A glutamate on one helix of the target, an HxlR-type helix-turn-helix domain protein from Actinomycetota, marks the site considered here. Around it lie small and aliphatic helical residues and, on a neighbouring segment, a tryptophan, another glutamate and a proline-glycine loop. The binder is a nanobody of 126 residues. All structures and binding effects described are computed predictions, with no experimental measurement behind them.

Target sequence: MRSATGDEPSQAILAAIDLLGQRWMLRVIWELEPGPLGFLDIRRRMGNCSSSMLSDRLQQLQSAALIRKNGQRGAYELTTEGALLAESLQPLWDWSENRTSSGDGNGRIPWRPDR

Starting nanobody: EVQLVESGGGVVQPGGSLRLSCAASGFDVSRRNLYWYRQAAGIERELIASITGDGTTNYVDSVKGRFTISRDNSENTMYLQMNSLRAEDTGLYYCARTPAGVTVETLSLDDGFYYWGQGTLVTVSS

In silico complex, binder last:
Amino acid sequence: MRSATGDEPSQAILAAIDLLGQRWMLRVIWELEPGPLGFLDIRRRMGNCSSSMLSDRLQQLQSAALIRKNGQRGAYELTTEGALLAESLQPLWDWSENRTSSGDGNGRIPWRPDR
Amino acid sequence: EVQLVESGGGVVQPGGSLRLSCAASGFDVSRRNLYWYRQAAGIERELIASITGDGTTNYVDSVKGRFTISRDNSENTMYLQMNSLRAEDTGLYYCARTPAGVTVETLSLDDGFYYWGQGTLVTVSS
């Protein structure tokens, strides 16, 4: 845990790190950007990931008011706050894609080795 | 940075056709809702067509059947094909983008949720 001196991140920053640093959290947000999706559609897009893991991620995002179930049979969608978060993430995706494309000059820099 | 750059405007006779392009950068066109607006002199911008991230299109009645919105994800570009043009279609045409999941039906143009291009001028005259 970081020191409580004046160099510590704000509580808002720490909360974002704690939530979004969990595996698959950013991926769920990414999948919902084009529009609402039901549970099974999200799961399929995420490579048929564990239902219990996906349910947990969706519950946490709902508790944080970043997604909601719309009235249509439990389809999930970004709230206004979730949409603003997705906007805030766009520079990260741009950087990530540019890093992969531009890395040819320094060699490719993989994010993960093969599994 | 999000940028939208319109092109393809020009002068055309009534009954003619034009295709407008909206080249996007800083986001994938398939992941946001995109819109065409137009503005005649002295009038507020009016929505004319939309395409959602998942590809659903909608049109206002005045252009339905004459205009077609589409996009090319590999070129990251949205298009507006305008056929059977009328004098009333004259104006400055803007492409726009809103945040994911936010629909324009609940927004005012000055809410700050829109990203706008610079506009491209379409003039329909004989």

Numbering is sequential along each chain and follows no antibody scheme. In the starting model, CDR1 residue Arg31 hydrogen-bonds to the backbone of target Trp30, lies against Trp30, Glu33 and Pro34, and forms a salt bridge with Glu33. Binder Arg32 bridges target Glu33 and Glu87. From CDR3, Arg97 pairs with Glu87, Pro99 rests on Ala83 and Glu87, Ala100 on Glu33, and Phe113 on Leu84. Each nanobody mutant is made from, and compared with, the template, meaning the best design so far.

R32H+T98R is expected to reduce affinity. Binder Arg32 loses the charged group that joins target Glu33 and Glu87, while Thr98, at the edge of Glu87, becomes much longer. The mutant cannot be placed reliably on the target, so lost charge pairing is only a likely explanation.

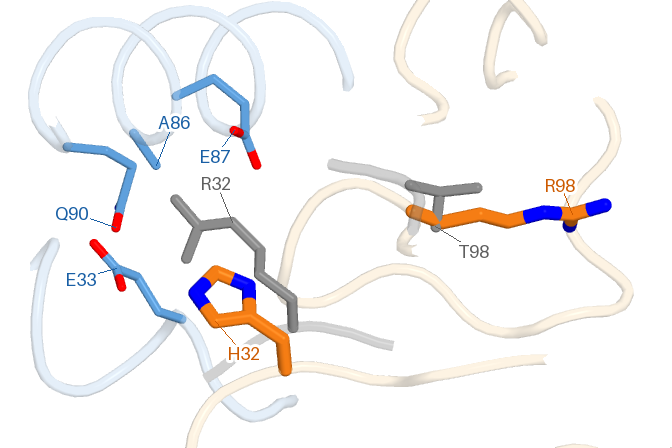
R32H+T98R beside target Glu33, Ala86, Glu87 and Gln90, with old side chains in gray, new ones in orange and target residues in blue. Here and below, any dashes link polar atoms that lie close in one sampled model; the text counts only contacts that most of the models share.

P99R+Y115H also gives a predicted loss. In the template's CDR3, Pro99 sits against target Ala83 and Glu87, and Tyr115 grazes Glu87. No dependable model of the new contacts emerges, but adding positive charge near this glutamate is evidently not sufficient.

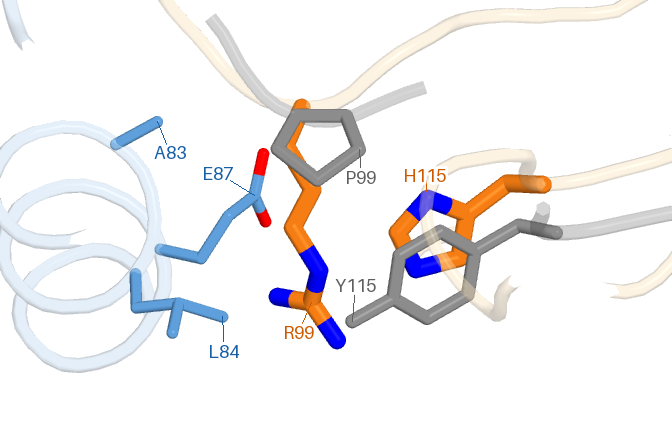
P99R+Y115H with target Ala83, Leu84 and Glu87.

With G53A+P99L, predicted affinity is much higher, and this mutant becomes the template. The methyl group of Ala53 in CDR2 settles on target Pro34, which glycine scarcely reached, while Leu99 keeps the proline's partners and adds target Leu84. The backbone of binder Ala100 gains a hydrogen bond to Glu87, Arg32 replaces Arg31 in packing against Glu33, and Phe113 shifts from target Leu84 to Thr80. A closer nonpolar fit plausibly helps, though neither mutation can be credited alone.

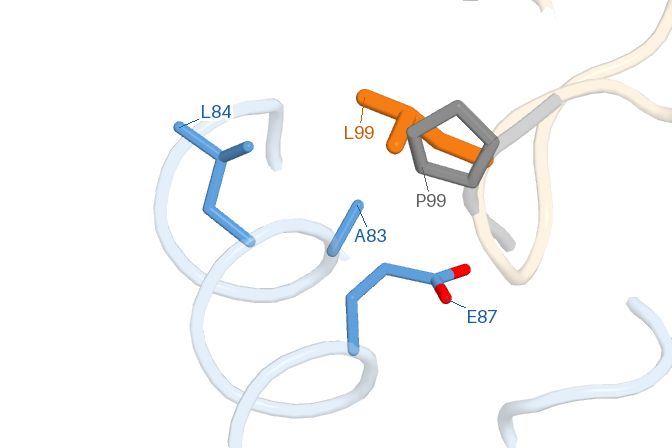
P99L with target Ala83, Leu84 and Glu87.

F27N+F113S lowers predicted affinity. Asn27 in CDR1 lies closer to target Gln90 than the phenylalanine did, and binder Asn33 gains a hydrogen bond to the backbone of target Pro34. However, Ser113 gives up the contact with target Thr80, and binder Arg32 and Tyr115 no longer pack against Glu33 and Glu87, respectively. The lost packing may outweigh the additions.

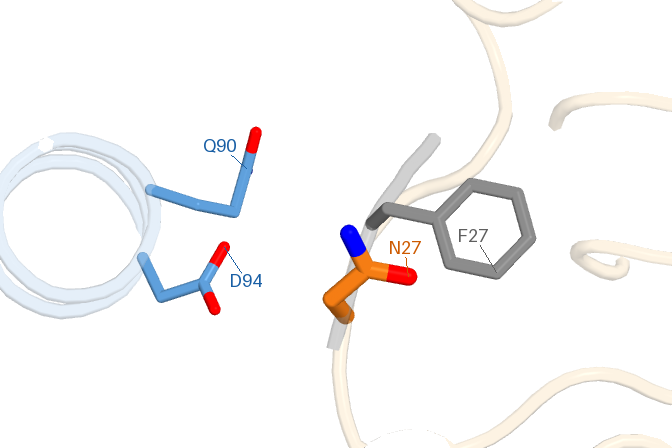
F27N with target Gln90 and Asp94.

L99P+V102L brings a predicted gain and is carried forward. The restored proline only skims target Ala83 and Glu87, but Leu102 in CDR3 reaches Thr80 and Ala83, where valine had no lasting contact. Binder Phe113 also regains target Leu84, although Arg32 packs less against Glu33. Leucine's extra length probably lets it cover the surface left open by the small alanine.

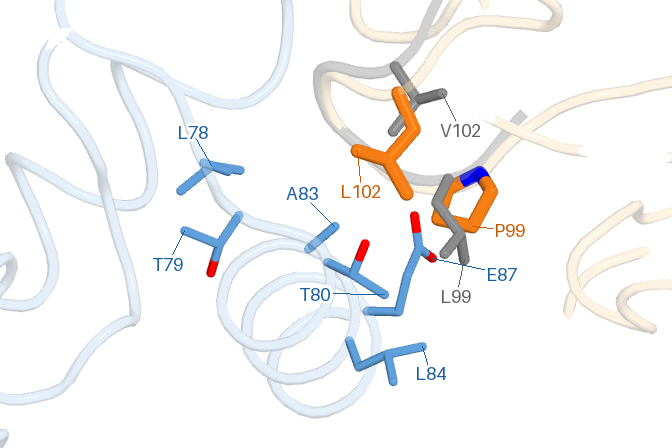
L99P+V102L with target Leu78, Thr79, Thr80, Ala83, Leu84 and Glu87.

L107V+F113L is expected to enhance affinity, and both mutations join the template. CDR3 position 107 has no persistent target contact with either side chain, and Leu113 only brushes target Thr80 and Leu84, against which the phenylalanine was packed. The contacts do not explain this gain.

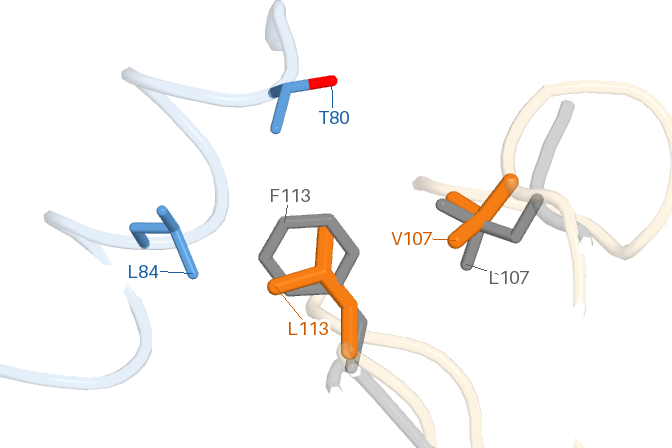
L107V+F113L with target Thr80 and Leu84.

For P99L+L113F, predicted affinity is lower. Binder Leu99 presses on target Leu84 and Glu87, and Phe113 on Thr80, replacing lighter contacts. Meanwhile binder Arg32 loses a hydrogen bond that it makes to target Gln90 in the template, and Tyr115 loses its packing on Glu87. Since both larger residues were present in an earlier improved mutant, their effect may depend on the surrounding loop.

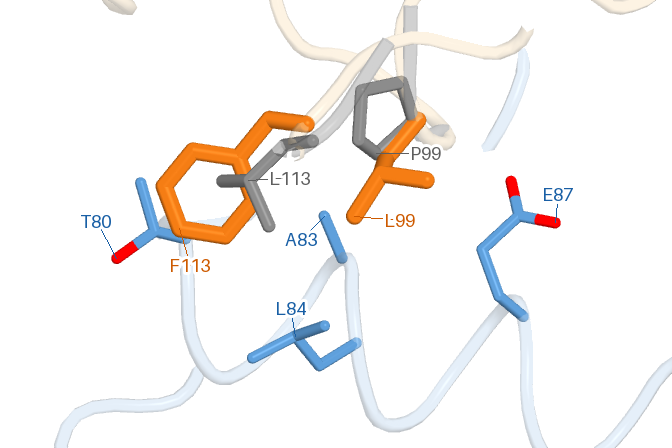
P99L+L113F with target Thr80, Ala83, Leu84 and Glu87.

F27Q+R97K produces a large predicted loss. Binder Gln27 packs against target Gln90 and hydrogen-bonds to Glu87, where phenylalanine only grazed Gln90, and Lys97 retains the salt bridge to Glu87. Binder Arg32 and Pro99 gain packing while Tyr115 loses it. These contacts hardly account for so large a loss, although lysine may be a poor substitute for arginine's broad, flat charged group.

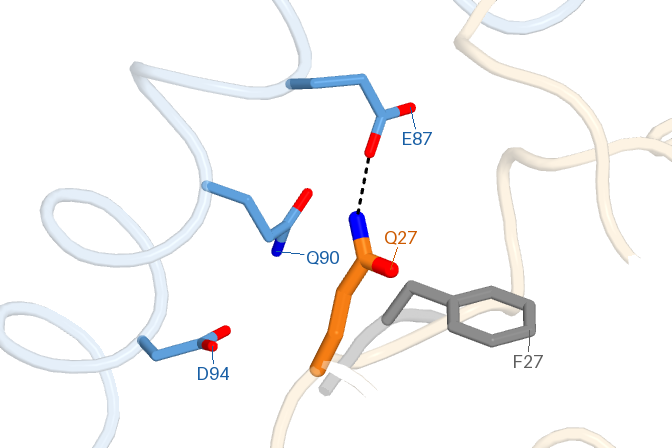
F27Q with target Glu87, Gln90 and Asp94.

R32Y+P99R is expected to reduce affinity sharply. Tyrosine cannot reproduce the salt bridges from binder Arg32 to target Glu33 and Glu87, and the hydrogen bond to Gln90 is also at risk. Arginine at 99 puts a long, charged chain where proline lay lightly on the target helix. The mutant's binding geometry is uncertain, and either change could be responsible.

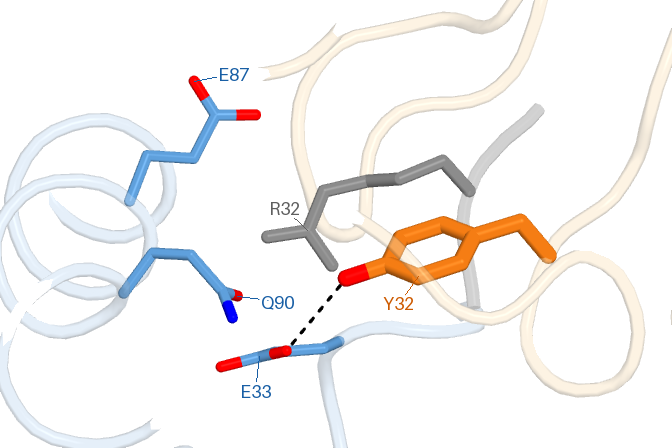
R32Y with target Glu33, Glu87 and Gln90.

P99T+L102N leaves predicted affinity far below that of the template. Binder Thr99 makes the same faint contacts as proline, whereas Asn102 largely withdraws from target Ala83, which leucine covered. New contacts from binder Arg32, Asn33 and Ala100 do not compensate. A polar amide is probably a poor partner for the alanine methyl, though removing proline may also loosen the loop.

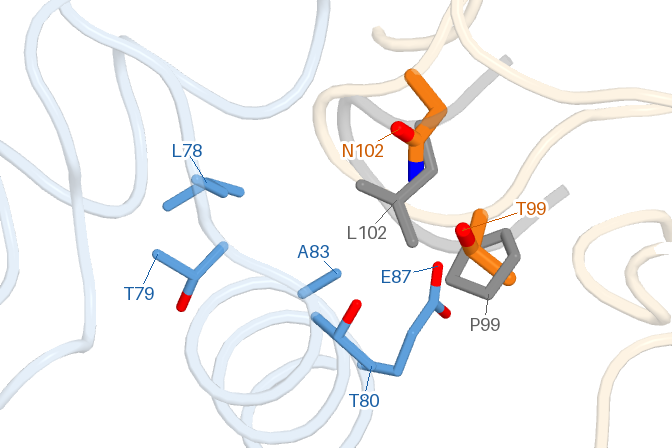
P99T+L102N with target Leu78, Thr79, Thr80, Ala83 and Glu87.

For G26A+A100L, the predicted loss is large. Gly26 in CDR1 sits at the margin of target Gln90 and Asp94, while Ala100 lies against Glu33 with its backbone bonded to Glu87. Leucine may be too bulky for this space between the glutamates, but no trustworthy complex is obtained, and a cost from replacing the glycine cannot be excluded.

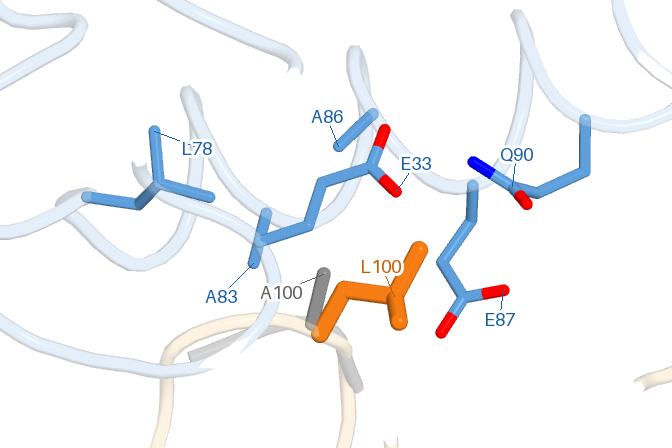
A100L with target Glu33, Leu78, Ala83, Ala86, Glu87 and Gln90.

L113M+Y115H is expected to reduce affinity greatly. Binder Met113 fits more closely against target Thr80 and Leu84 than leucine does, but His115 fails to hold the tyrosine's contact with Glu87, and Arg32 loses its bond to Gln90. Extra packing at 113 seems unable to offset these losses.

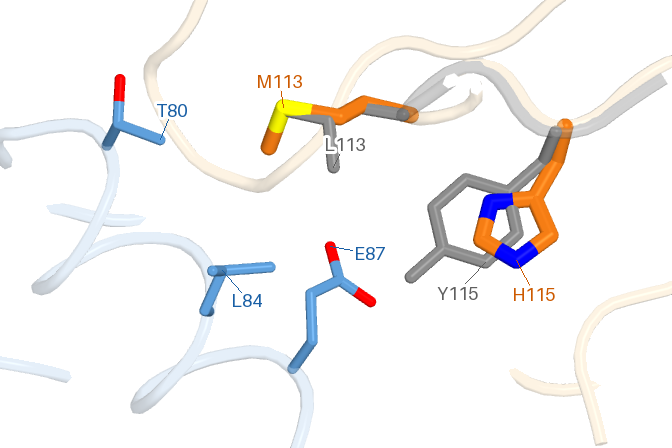
L113M+Y115H with target Thr80, Leu84 and Glu87.

With F27M+R31S, predicted affinity is much lower. Binder Phe27 makes only glancing contact with target Gln90, but Arg31 ties together Trp30, Glu33 and Pro34. Serine has neither the reach nor the charge to do so, making it the likelier cause, although the mutant has no well-defined placement to confirm this.

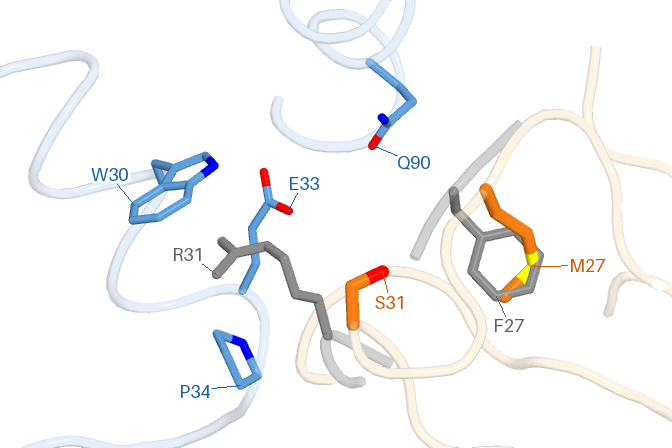
F27M+R31S with target Trp30, Glu33, Pro34 and Gln90.

A53R+L102I gives a large predicted loss. In the template, Ala53 meets target Pro34 and Leu102 meets Ala83. Arginine could crowd the target loop, and isoleucine, which branches nearer the backbone, could fit the helix less well. Both remain inferences, since the mutant's contacts cannot be modelled with confidence.

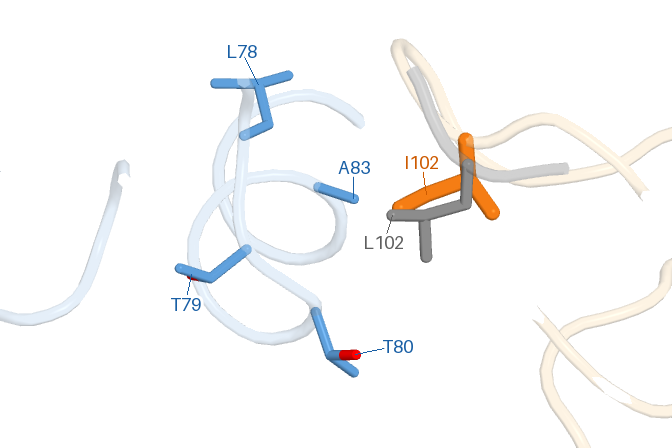
L102I with target Leu78, Thr79, Thr80 and Ala83.

T57I+N58K leaves predicted affinity essentially unchanged, and the template is retained. Neither CDR2 position holds a stable contact with the target before or after mutation, which is consistent with their tolerating added hydrophobicity and charge.

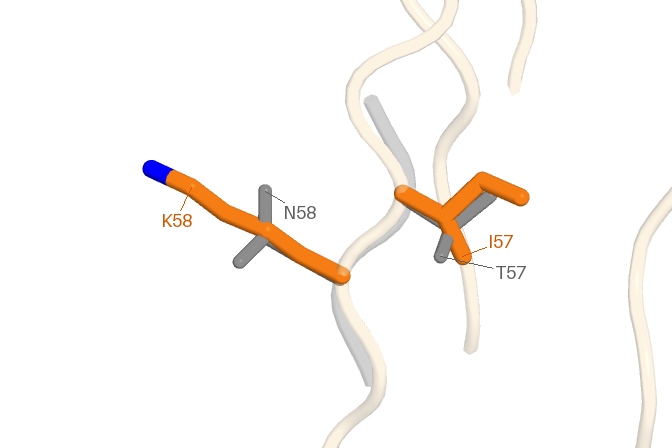
T57I+N58K, with no target residue near enough to be drawn.

R32K+A53F is expected to reduce affinity substantially. Binder Lys32 keeps the salt bridge to target Glu33 but loses arginine's links to Glu87 and Gln90. Phe53 extends beyond target Pro34 to Gly35 and Pro36, and binder Tyr115 gains a hydrogen bond to Glu87. A loss despite these additions suggests that positive charge alone is insufficient at 32, though the bulk at 53 may also contribute.

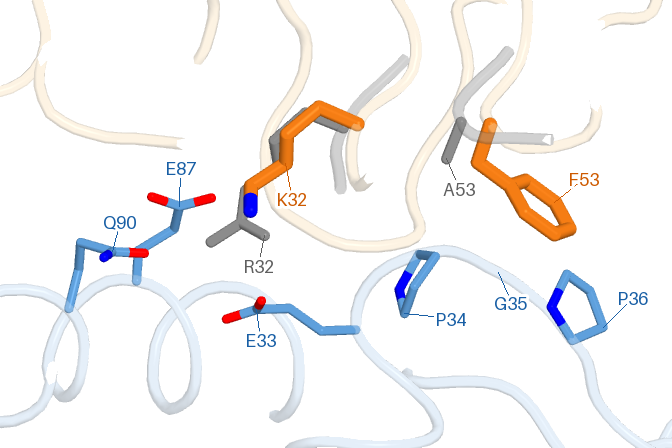
R32K+A53F with target Glu33, Pro34, Gly35, Pro36, Glu87 and Gln90.

For R32N+L102I, predicted affinity is again far lower. A short, neutral asparagine at binder position 32 is unlikely to span target Glu33, Glu87 and Gln90, and isoleucine reshapes the side chain facing Ala83. No reliable bound arrangement is found, and the two effects cannot be separated.

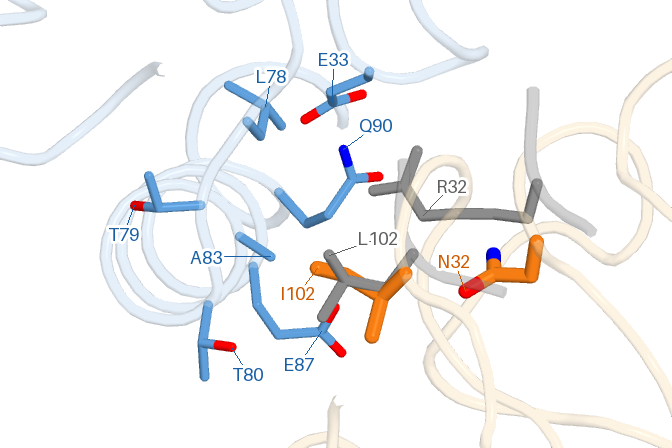
R32N+L102I with target Glu33, Leu78, Thr79, Thr80, Ala83, Glu87 and Gln90.

The best design of the series is the template established by L107V+F113L, which differs from the start by G53A+V102L+L107V+F113L. Its predicted affinity is much higher than that of the starting nanobody, and its interface is modelled with confidence.

Final nanobody: EVQLVESGGGVVQPGGSLRLSCAASGFDVSRRNLYWYRQAAGIERELIASITADGTTNYVDSVKGRFTISRDNSENTMYLQMNSLRAEDTGLYYCARTPAGLTVETVSLDDGLYYWGQGTLVTVSS

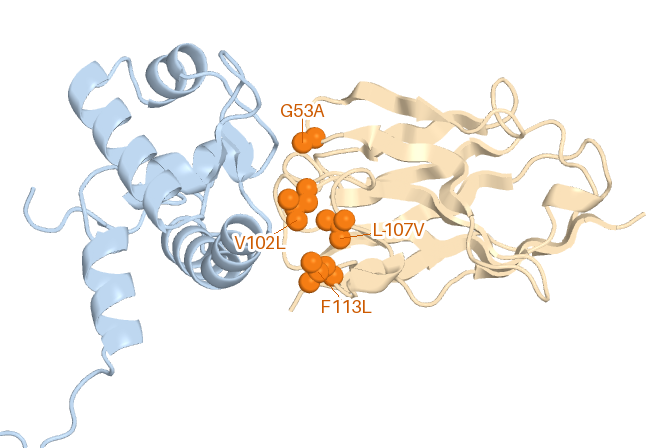
The whole final complex, with the target in pale blue, the binder in pale orange and side chains that differ from the start as orange spheres.

The predictions favor a binder that meets this target's glutamates with arginines. Binder Arg31 engages Glu33, Trp30 and Pro34, Arg32 spans Glu33, Glu87 and Gln90, and Arg97 pairs with Glu87. Small CDR3 residues bring the backbone close enough for hydrogen bonds, from Ala100 to target Glu87 and from Gly101 to the backbone of Glu33, while binder Tyr115 lies against Glu87. Around this polar centre, the preferred side chains are nonpolar and of modest size: alanine at 53 against target Pro34 and leucine at 102 against Ala83. Light contact from binder Pro99 and Leu113 suffices in the final loop.

The models disfavor mutants that replace the interface arginines, even with lysine, as well as those carrying bulky residues at 53 or 100, arginine at 99, asparagine or isoleucine at 102, histidine at 115, or a substitute for Phe27. Because the mutations come in pairs, these individual preferences remain inferences. Additional packing does not by itself raise predicted affinity, particularly when the network around target Glu33, Glu87 and Gln90 is disturbed.